The target is an anti-sigma factor antagonist from Leptospira.

Target sequence (residues cited without a prefix): MNEDKIGIRSEEIGNKMIVHVQGNLDVHNTHKIEKDLLTLVSSSGKSVIFNLSEVPFISSAGLRLLVTTLRHCQEQKISIAICGLQPAVEKVFDIIGMQQLFTIYPDLDAALK

Starting antibody Fv (heavy chain H: and light chain L:, each numbered sequentially): VH: QVQLVQSGAEVKKPGASVKVSCKASGYTFTRFIINWVRQATGQGLEWMGWIYIGKGDTGYAQKFQGRVTMTRNTSISTAYMELSSLRSEDTAVYYCARPLDLLRYPALGYWGQGTTVTVSS VL: QSVLTQPPSVSAAPGQKVTISCSGSSSNIGGNDVSWYQQLPGTAPKLLIYDSNERASGIPDRFSGSKSGTSATLGITGLQTGDEADYYCGTGDGSMASANVFGGGTKLTVL

In silico complex, binder last:
């Protein structure tokens, strides 16, 4: 996949909506997807899992989008979790303490149990 | 109000080490990264590295790998930068800086006043 | 070595406008927001612009920022003698999380 192109798809598995993100969560891509992402997570009423296994890079703008999404979900009483962080993104999460804000699983299988 | 107050000027000889302190106030110290940036006389800003105060993790610019150590003491809200094996080209003003907020970590919104380190024989 | 390229100097008369460019790559400016700093003589840098185009608190609206592709621009209108300073761009670097890189700086002279 072209890393300048961001892909978002969703699927429902049980009582959860899985949002698969593919590509960089850089400043450009976060601006492109913000409205649609917030609408998507609000529309289902189900618990949300973000699968970031195909996200090799996240900027500070991308991190802000995830936090905005978390707050939106909390206001709507929708639980949210993240899975599948690649090593470079995981290091960013560790540095800024994102584990204190999000439940993070190593992969989708763990998040679905 | 966020404040970063640095230790006073230092004069060192080549081969020595220097340890600059940066005392933080006005915010929850353990929640933020502290950056260290230096500026030689008449030169630009040079990023040296960061320390995440909470866990103590660090990241150093490749130029300083092996000579710089960044630490903190959370009980007194103070970050430290130690530079060893000093050379005359290490003569500079050393700044600590904090991001504007955690999610805007590239934007350095708060700066210490600077600490002049002079390396001469 | 500066990863971000700025002109070494710019000058203009009071009341005029100037722009200061900052050129980088896809790994820094291309994927990250840009900040601008003003450094008056003998002082620490001061944040002017963050998120590429947002003014920091207390910064007058004659300072502006923009970004396109791998380049960023600081604009200053209504130039005043007090604007004479060094100006630096800065951004993240995709090669290292939370890393900062700076431009070489631009000396603004108000004539």
């Amino acid at each position: 996949m072209n890393e300048d192109k961001i892909g978002i798809r969703s699927e429902e598995i049980g009582n959860k909506m899985i949002v698969h993100v593919q590509g960089n969560l850089d400043v450009h891509n976060t601006h492109k997807i913000e409205k649609d992402l917030l609408t998507l997570v609000s529309s289902s009423g189900k618990s949300v899992i973000f699968n970031l296994s195909e996200v090799p890079f996240i900027s500070s703008a991308g991190l802000r989008l995830l936090v905005t999404t978390l707050r939106h979900c909390q206001e709507q009483k929708i639980s949210i979790a993240i899975c599948g962080l690649q090593p470079a993104v995981e290091k960013v999460f560790d540095i800024i303490g994102m584990q204190q804000l999000f439940t993070i699983y190593p992969d989708l299988d763990a998040a679905l149990k | 109000q966020v404040q970063l107050v640095q230790s006073g000027a230092e004069v060192k000889k080549p081969g020595a080490s220097v340890k600059v302190s940066c005392k933080a106030s006005g915010y929850t110290f353990t929640r933020f990264i502290i950056n260290w940036v230096r500026q030689a006389t008449g030169q630009g800003l040079e990023w040296m590295g960061w320390i995440y105060i909470g866990k103590g993790d660090t990241g150093y610019a490749q130029k300083f790998q092996g000579r710089v150590t960044m630490t903190r003491n959370t009980s007194i809200s103070t970050a430290y930068m130690e530079l060893s094996s000093l050379r005359s080209e290490d003569t500079a003003v050393y700044y600590c800086a904090r991001p504007l907020d955690l999610l805007r970590y590239p934007a350095l919104g708060y700066w210490g006043q600077g600490t002049t380190v002079t390396v001469s024989s | 070595q500066s990863v971000l390229t700025q002109p070494p100097s710019v000058s203009a008369a009071p009341g005029q406008k100037v722009t200061i460019s900052c050129s980088g790559s896809s790994s820094n400016i291309g994927g990250n927001d840009v900040s601008w700093y003003q450094q008056l003589p003998g002082t620490a840098p001061k944040l002017l612009i963050y998120d590429s185009n947002e003014r920091a608190s207390g910064i007058p609206d004659r300072f502006s920022g923009s970004k396109s592709g791998t380049s960023a621009t600081l604009g200053i209108t209504g130039l005043q003698t007090g604007d004479e300073a060094d100006y630096y761009c800065g951004t993240g670097d995709g090669s290292m999380a939370s890393a900062n890189v700076f431009g070489g700086g631009t000396k603004l002279t108000v004539l």

All structures and effects on binding described here are computed, not measured.

## Variant 1

The binder with L:G31->S is predicted to bind more avidly than the starting design. Both residues make a backbone-to-backbone hydrogen bond from CDR-L1 to V27, but serine also rests against F57, which may explain the gain. This variant becomes the running best.

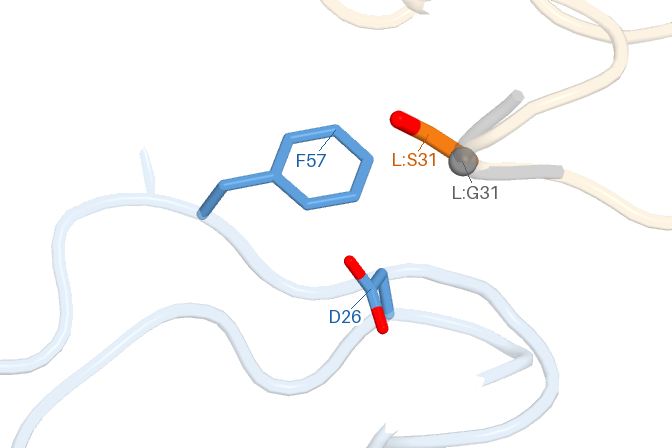
L:G31->S beside D26 and F57, with the old residue in gray, the new in orange and target residues in blue. Dashes in these pictures mark polar contacts in a single prediction; the text counts only contacts that most of the models share.

## Variant 2

For the L:G94->K variant, we'd expect binding on par with the running best's. Glycine in CDR-L3 only grazes F57, whereas lysine lies against it. That contact may be offset by the cost of restraining a long, flexible side chain. Glycine stays.

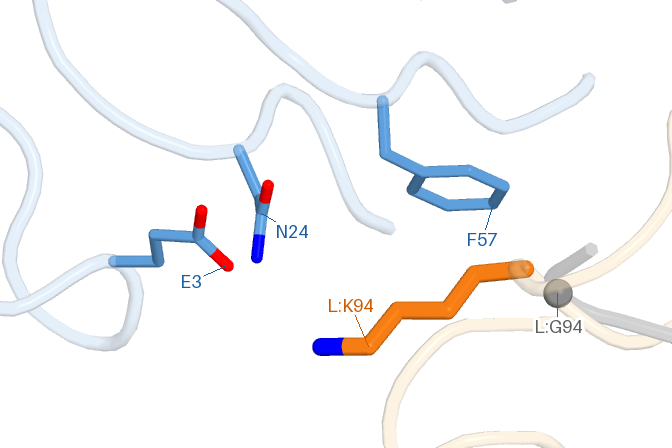
L:G94->K with target residues E3, N24 and F57.

## Variant 3

There is reason to expect that L:A97->G makes binding weaker. This CDR-L3 alanine just brushes V92, and glycine has no lasting contact with the target. So small a loss hardly explains the result, though glycine may also loosen the loop. Alanine is kept.

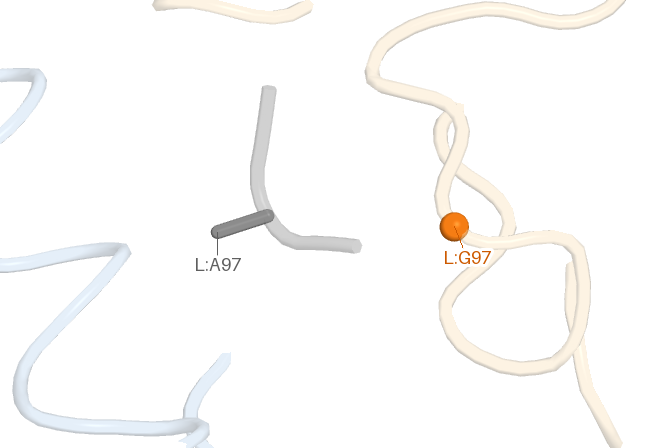
L:A97->G, with the old binder laid onto the new pose and no target residue close enough to draw.

## Variant 4

Introduce H:I33->D and the prediction is a steep decline in binding. Isoleucine in CDR-H1 sits at the edge of I95, and with aspartate the binder cannot be reliably placed on the target. A charge is probably costly beside this hydrophobic side chain, so the substitution is dropped.

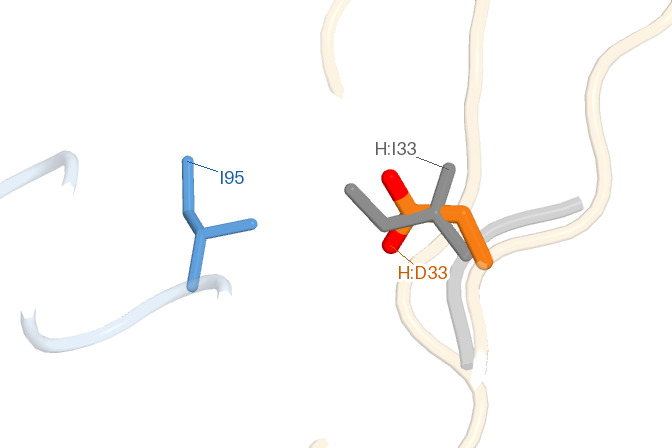
H:I33->D near I95, with the variant laid onto the earlier design's pose.

## Variant 5

The binder with H:R104->K is expected to bind far less avidly than the running best. The CDR-H3 arginine lies against R64 despite their like charges, while the lysine variant has no well-defined binding mode. Flat guanidinium groups can stack on each other, so shape may matter more than charge here. Arginine stays.

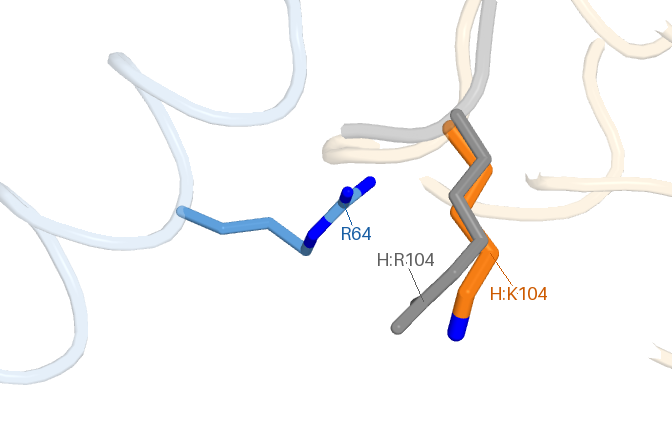
H:R104->K beside target residue R64.

## Variant 6

For L:S98->L, we'd expect stronger binding than the running best's. Serine in CDR-L3 scarcely reaches I95, but leucine settles against it. Replacing a small polar group with a larger nonpolar one plausibly buries more of this hydrophobic surface. The substitution is carried forward.

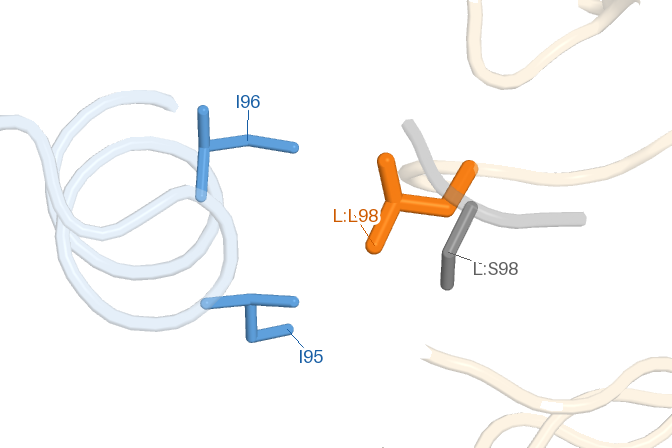
L:S98->L with target residues I95 and I96.

## Variant 7

H:R31->K is expected to make binding neither stronger nor weaker. Arginine in CDR-H1 hydrogen-bonds to Q100, and lysine finds no consistent partner. The bond apparently contributes little, as is common where water can take its place. The running best is unchanged.

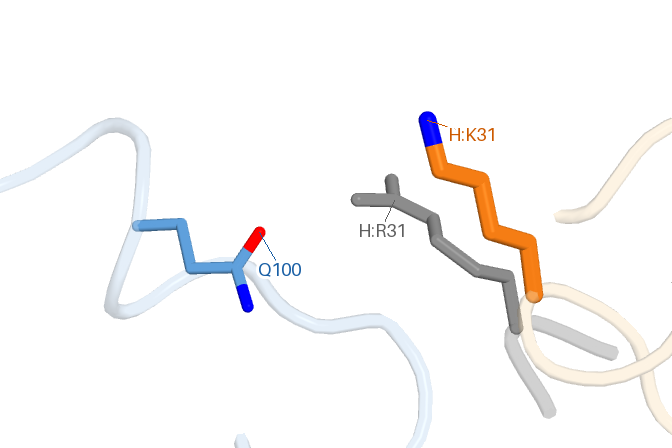
H:R31->K near target residue Q100.

## Variant 8

Introduce H:W50->E, H:D57->N and L:G94->Y together, and predicted binding falls sharply. Beforehand, CDR-H2 sets H:W50 against I95 and H:D57 near the like-charged D94, while L:G94 skims F57. Afterward, the complex is too uncertain to assign contacts.

Trading an aromatic ring for a charge beside I95 could outweigh any repulsion that asparagine relieves, but the three effects cannot be separated. None of the substitutions is kept.

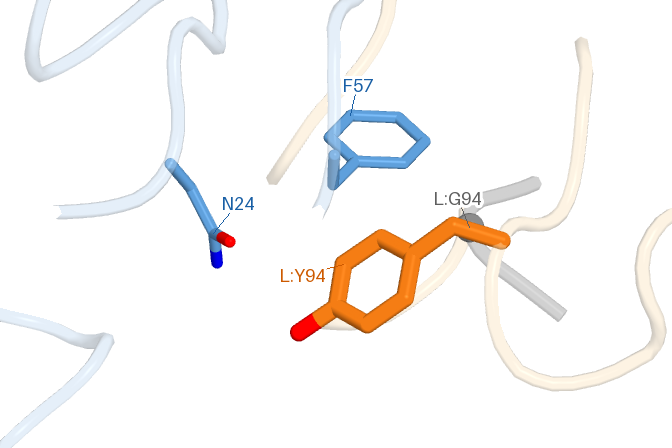
L:G94->Y with target residues N24 and F57.

## Variant 9

The binder with H:L102->F, L:S31->D and L:D33->K is predicted to bind far less avidly than the running best. The old residues supply a nonpolar contact with I96, a backbone hydrogen bond with V27 and a salt bridge with R64, respectively. The variant yields no trustworthy arrangement on the target.

Reversing the charge that faces R64 is a likely culprit, though the bulkier ring or the new aspartate could also contribute. All three are set aside.

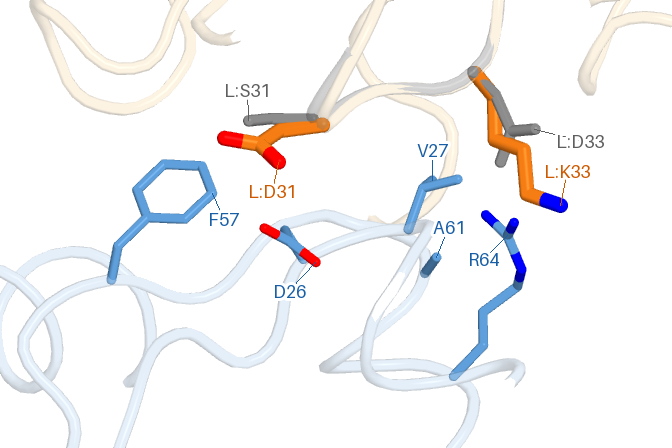
L:S31->D and L:D33->K among D26, V27, F57, A61 and R64, with the variant laid onto the earlier design's pose.

## Variant 10

With H:P106->D, we'd expect binding to be stronger than the running best's. Proline in CDR-H3 simply leans on S60, whereas aspartate hydrogen-bonds to it. The backbone of H:L103 gains a bond to S60 too, suggesting that this polar spot benefits from polar partners. Aspartate joins the running best.

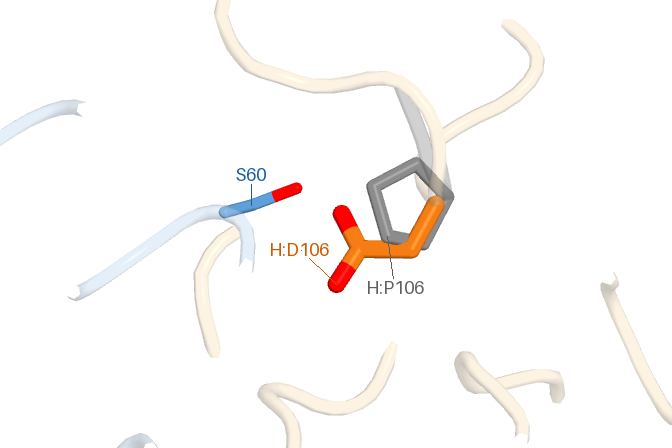
H:P106->D beside target residue S60.

## Variant 11

There is reason to expect that H:L103->V weakens binding. Leucine contacts R64 and V67, with backbone hydrogen bonds to S60 and R64. The shorter valine meets L63 instead of V67, and still touches R64 but loses the bond to it.

Elsewhere, L:L98 gains contact with I96, while D94 loses both its salt bridge with H:K55 and its proximity to H:D57. The binder may be seated differently without leucine's reach. Leucine is retained.

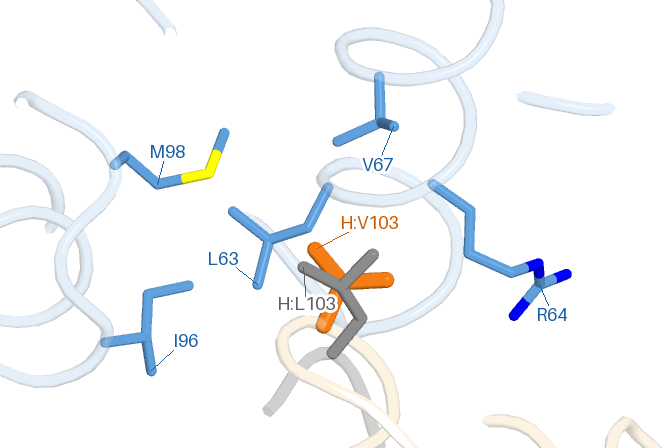
H:L103->V with target residues L63, R64, V67, I96 and M98.

## Variant 12

Combine H:Y105->N, L:S31->T and L:D33->E, and what you get is a large decline in predicted binding. Tyrosine in CDR-H3 covers S59, S60 and L63 and hydrogen-bonds to the backbone of I58. Asparagine only grazes S60 and I96, and the backbone bond from H:L103 to R64 disappears.

Both light-chain replacements preserve their interactions, with threonine adding contact to D26 and glutamate to V27. That points to the lost ring, although no variant isolates it. The running best stands.

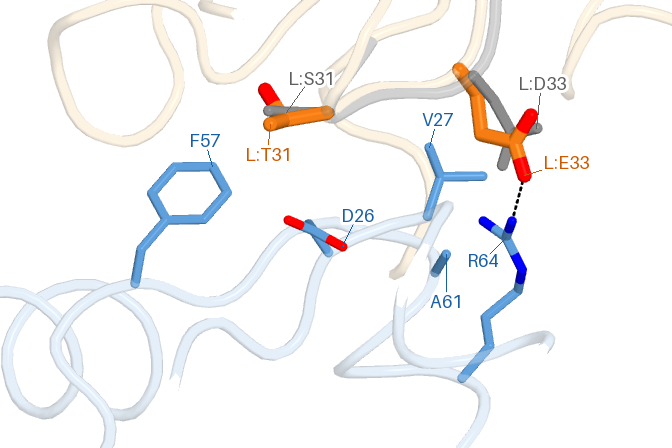
L:S31->T and L:D33->E with target residues D26, V27, F57, A61 and R64.

## Variant 13

The binder with H:Y52->F is predicted to bind about as avidly as the running best. Either ring rests on I95 from CDR-H2, so the hydroxyl seems dispensable. Contacts form between H:L102 and I96 and between L:S31 and F57, while H:L103 loses its bond to S60. The substitution is not carried forward.

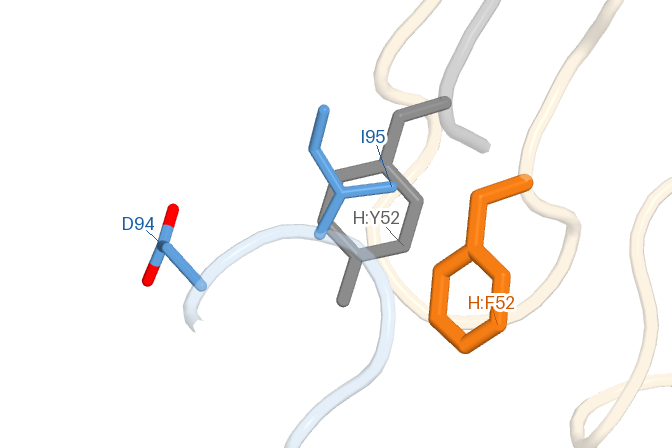
H:Y52->F beside target residues D94 and I95.

## Variant 14

For the variant with H:Y52->R, L:G30->S and L:S31->P, we'd expect binding to be far stronger than the running best's. Arginine keeps tyrosine's contact with I95 and also lies along D94, forming a salt bridge to its side chain and a hydrogen bond to its backbone. Proline preserves the backbone bond with V27 and fits against D26 and F57. L:S30 has no stable contact, where glycine brushed V27 and H28.

Elsewhere, H:Y105 reaches I96 and L:D33 reaches V27, while H:K55 packs less closely with D94 and H:L103 loses its bond to S60. Charge pairing and a stiffer CDR-L1 are both plausible causes, but no single substitution can take the credit. All three are kept.

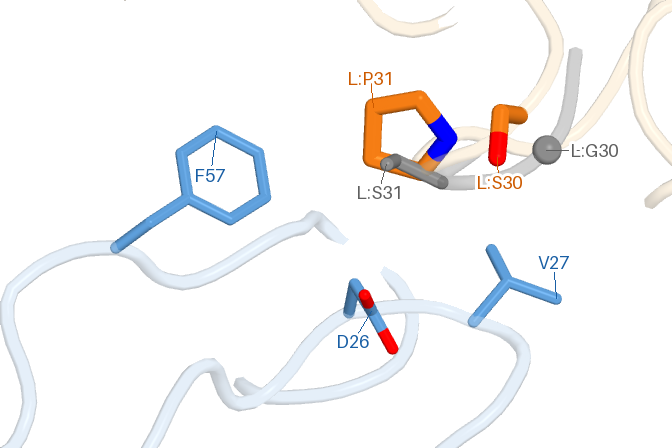
L:S31->P and L:G30->S with target residues D26, V27 and F57.

## What the target favors

Variant 14 is the best overall, with predicted binding far stronger than the starting design's. Relative to the start, it carries H:Y52->R, H:P106->D, L:G30->S, L:G31->P and L:S98->L.

Final sequence: VH: QVQLVQSGAEVKKPGASVKVSCKASGYTFTRFIINWVRQATGQGLEWMGWIRIGKGDTGYAQKFQGRVTMTRNTSISTAYMELSSLRSEDTAVYYCARPLDLLRYDALGYWGQGTTVTVSS VL: QSVLTQPPSVSAAPGQKVTISCSGSSSNISPNDVSWYQQLPGTAPKLLIYDSNERASGIPDRFSGSKSGTSATLGITGLQTGDEADYYCGTGDGSMALANVFGGGTKLTVL

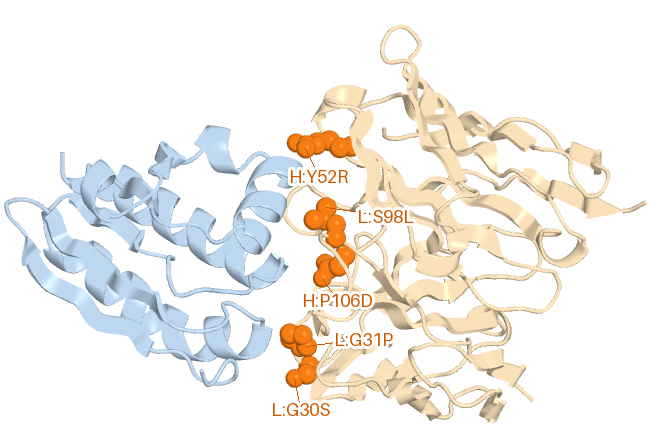
The final complex, with the target in pale blue, the binder in pale orange and side chains that differ from the start as orange spheres.

The predictions favor substantial nonpolar side chains on the target's helices: H:W50 and L:L98 around I95, H:L103 reaching V67, and the ring of H:Y105 over L63 and I96. Beside them, a compact residue such as L:P31 meets F57 while its backbone bonds to V27.

They also favor matched polar partners: positive H:R52 and H:K55 at D94, negative L:D33 and L:D51 at R64, and a hydrogen-bond acceptor such as H:D106 at S60. Against R64, H:R104 is preferred to lysine despite the shared charge.

The modelled results argue against putting an acid at H:I33, shortening H:L103 or reducing L:A97 to glycine. Less certainly, since these came in combinations, they discourage an acid at H:W50, charge reversal at L:D33 and loss of the ring at H:Y105.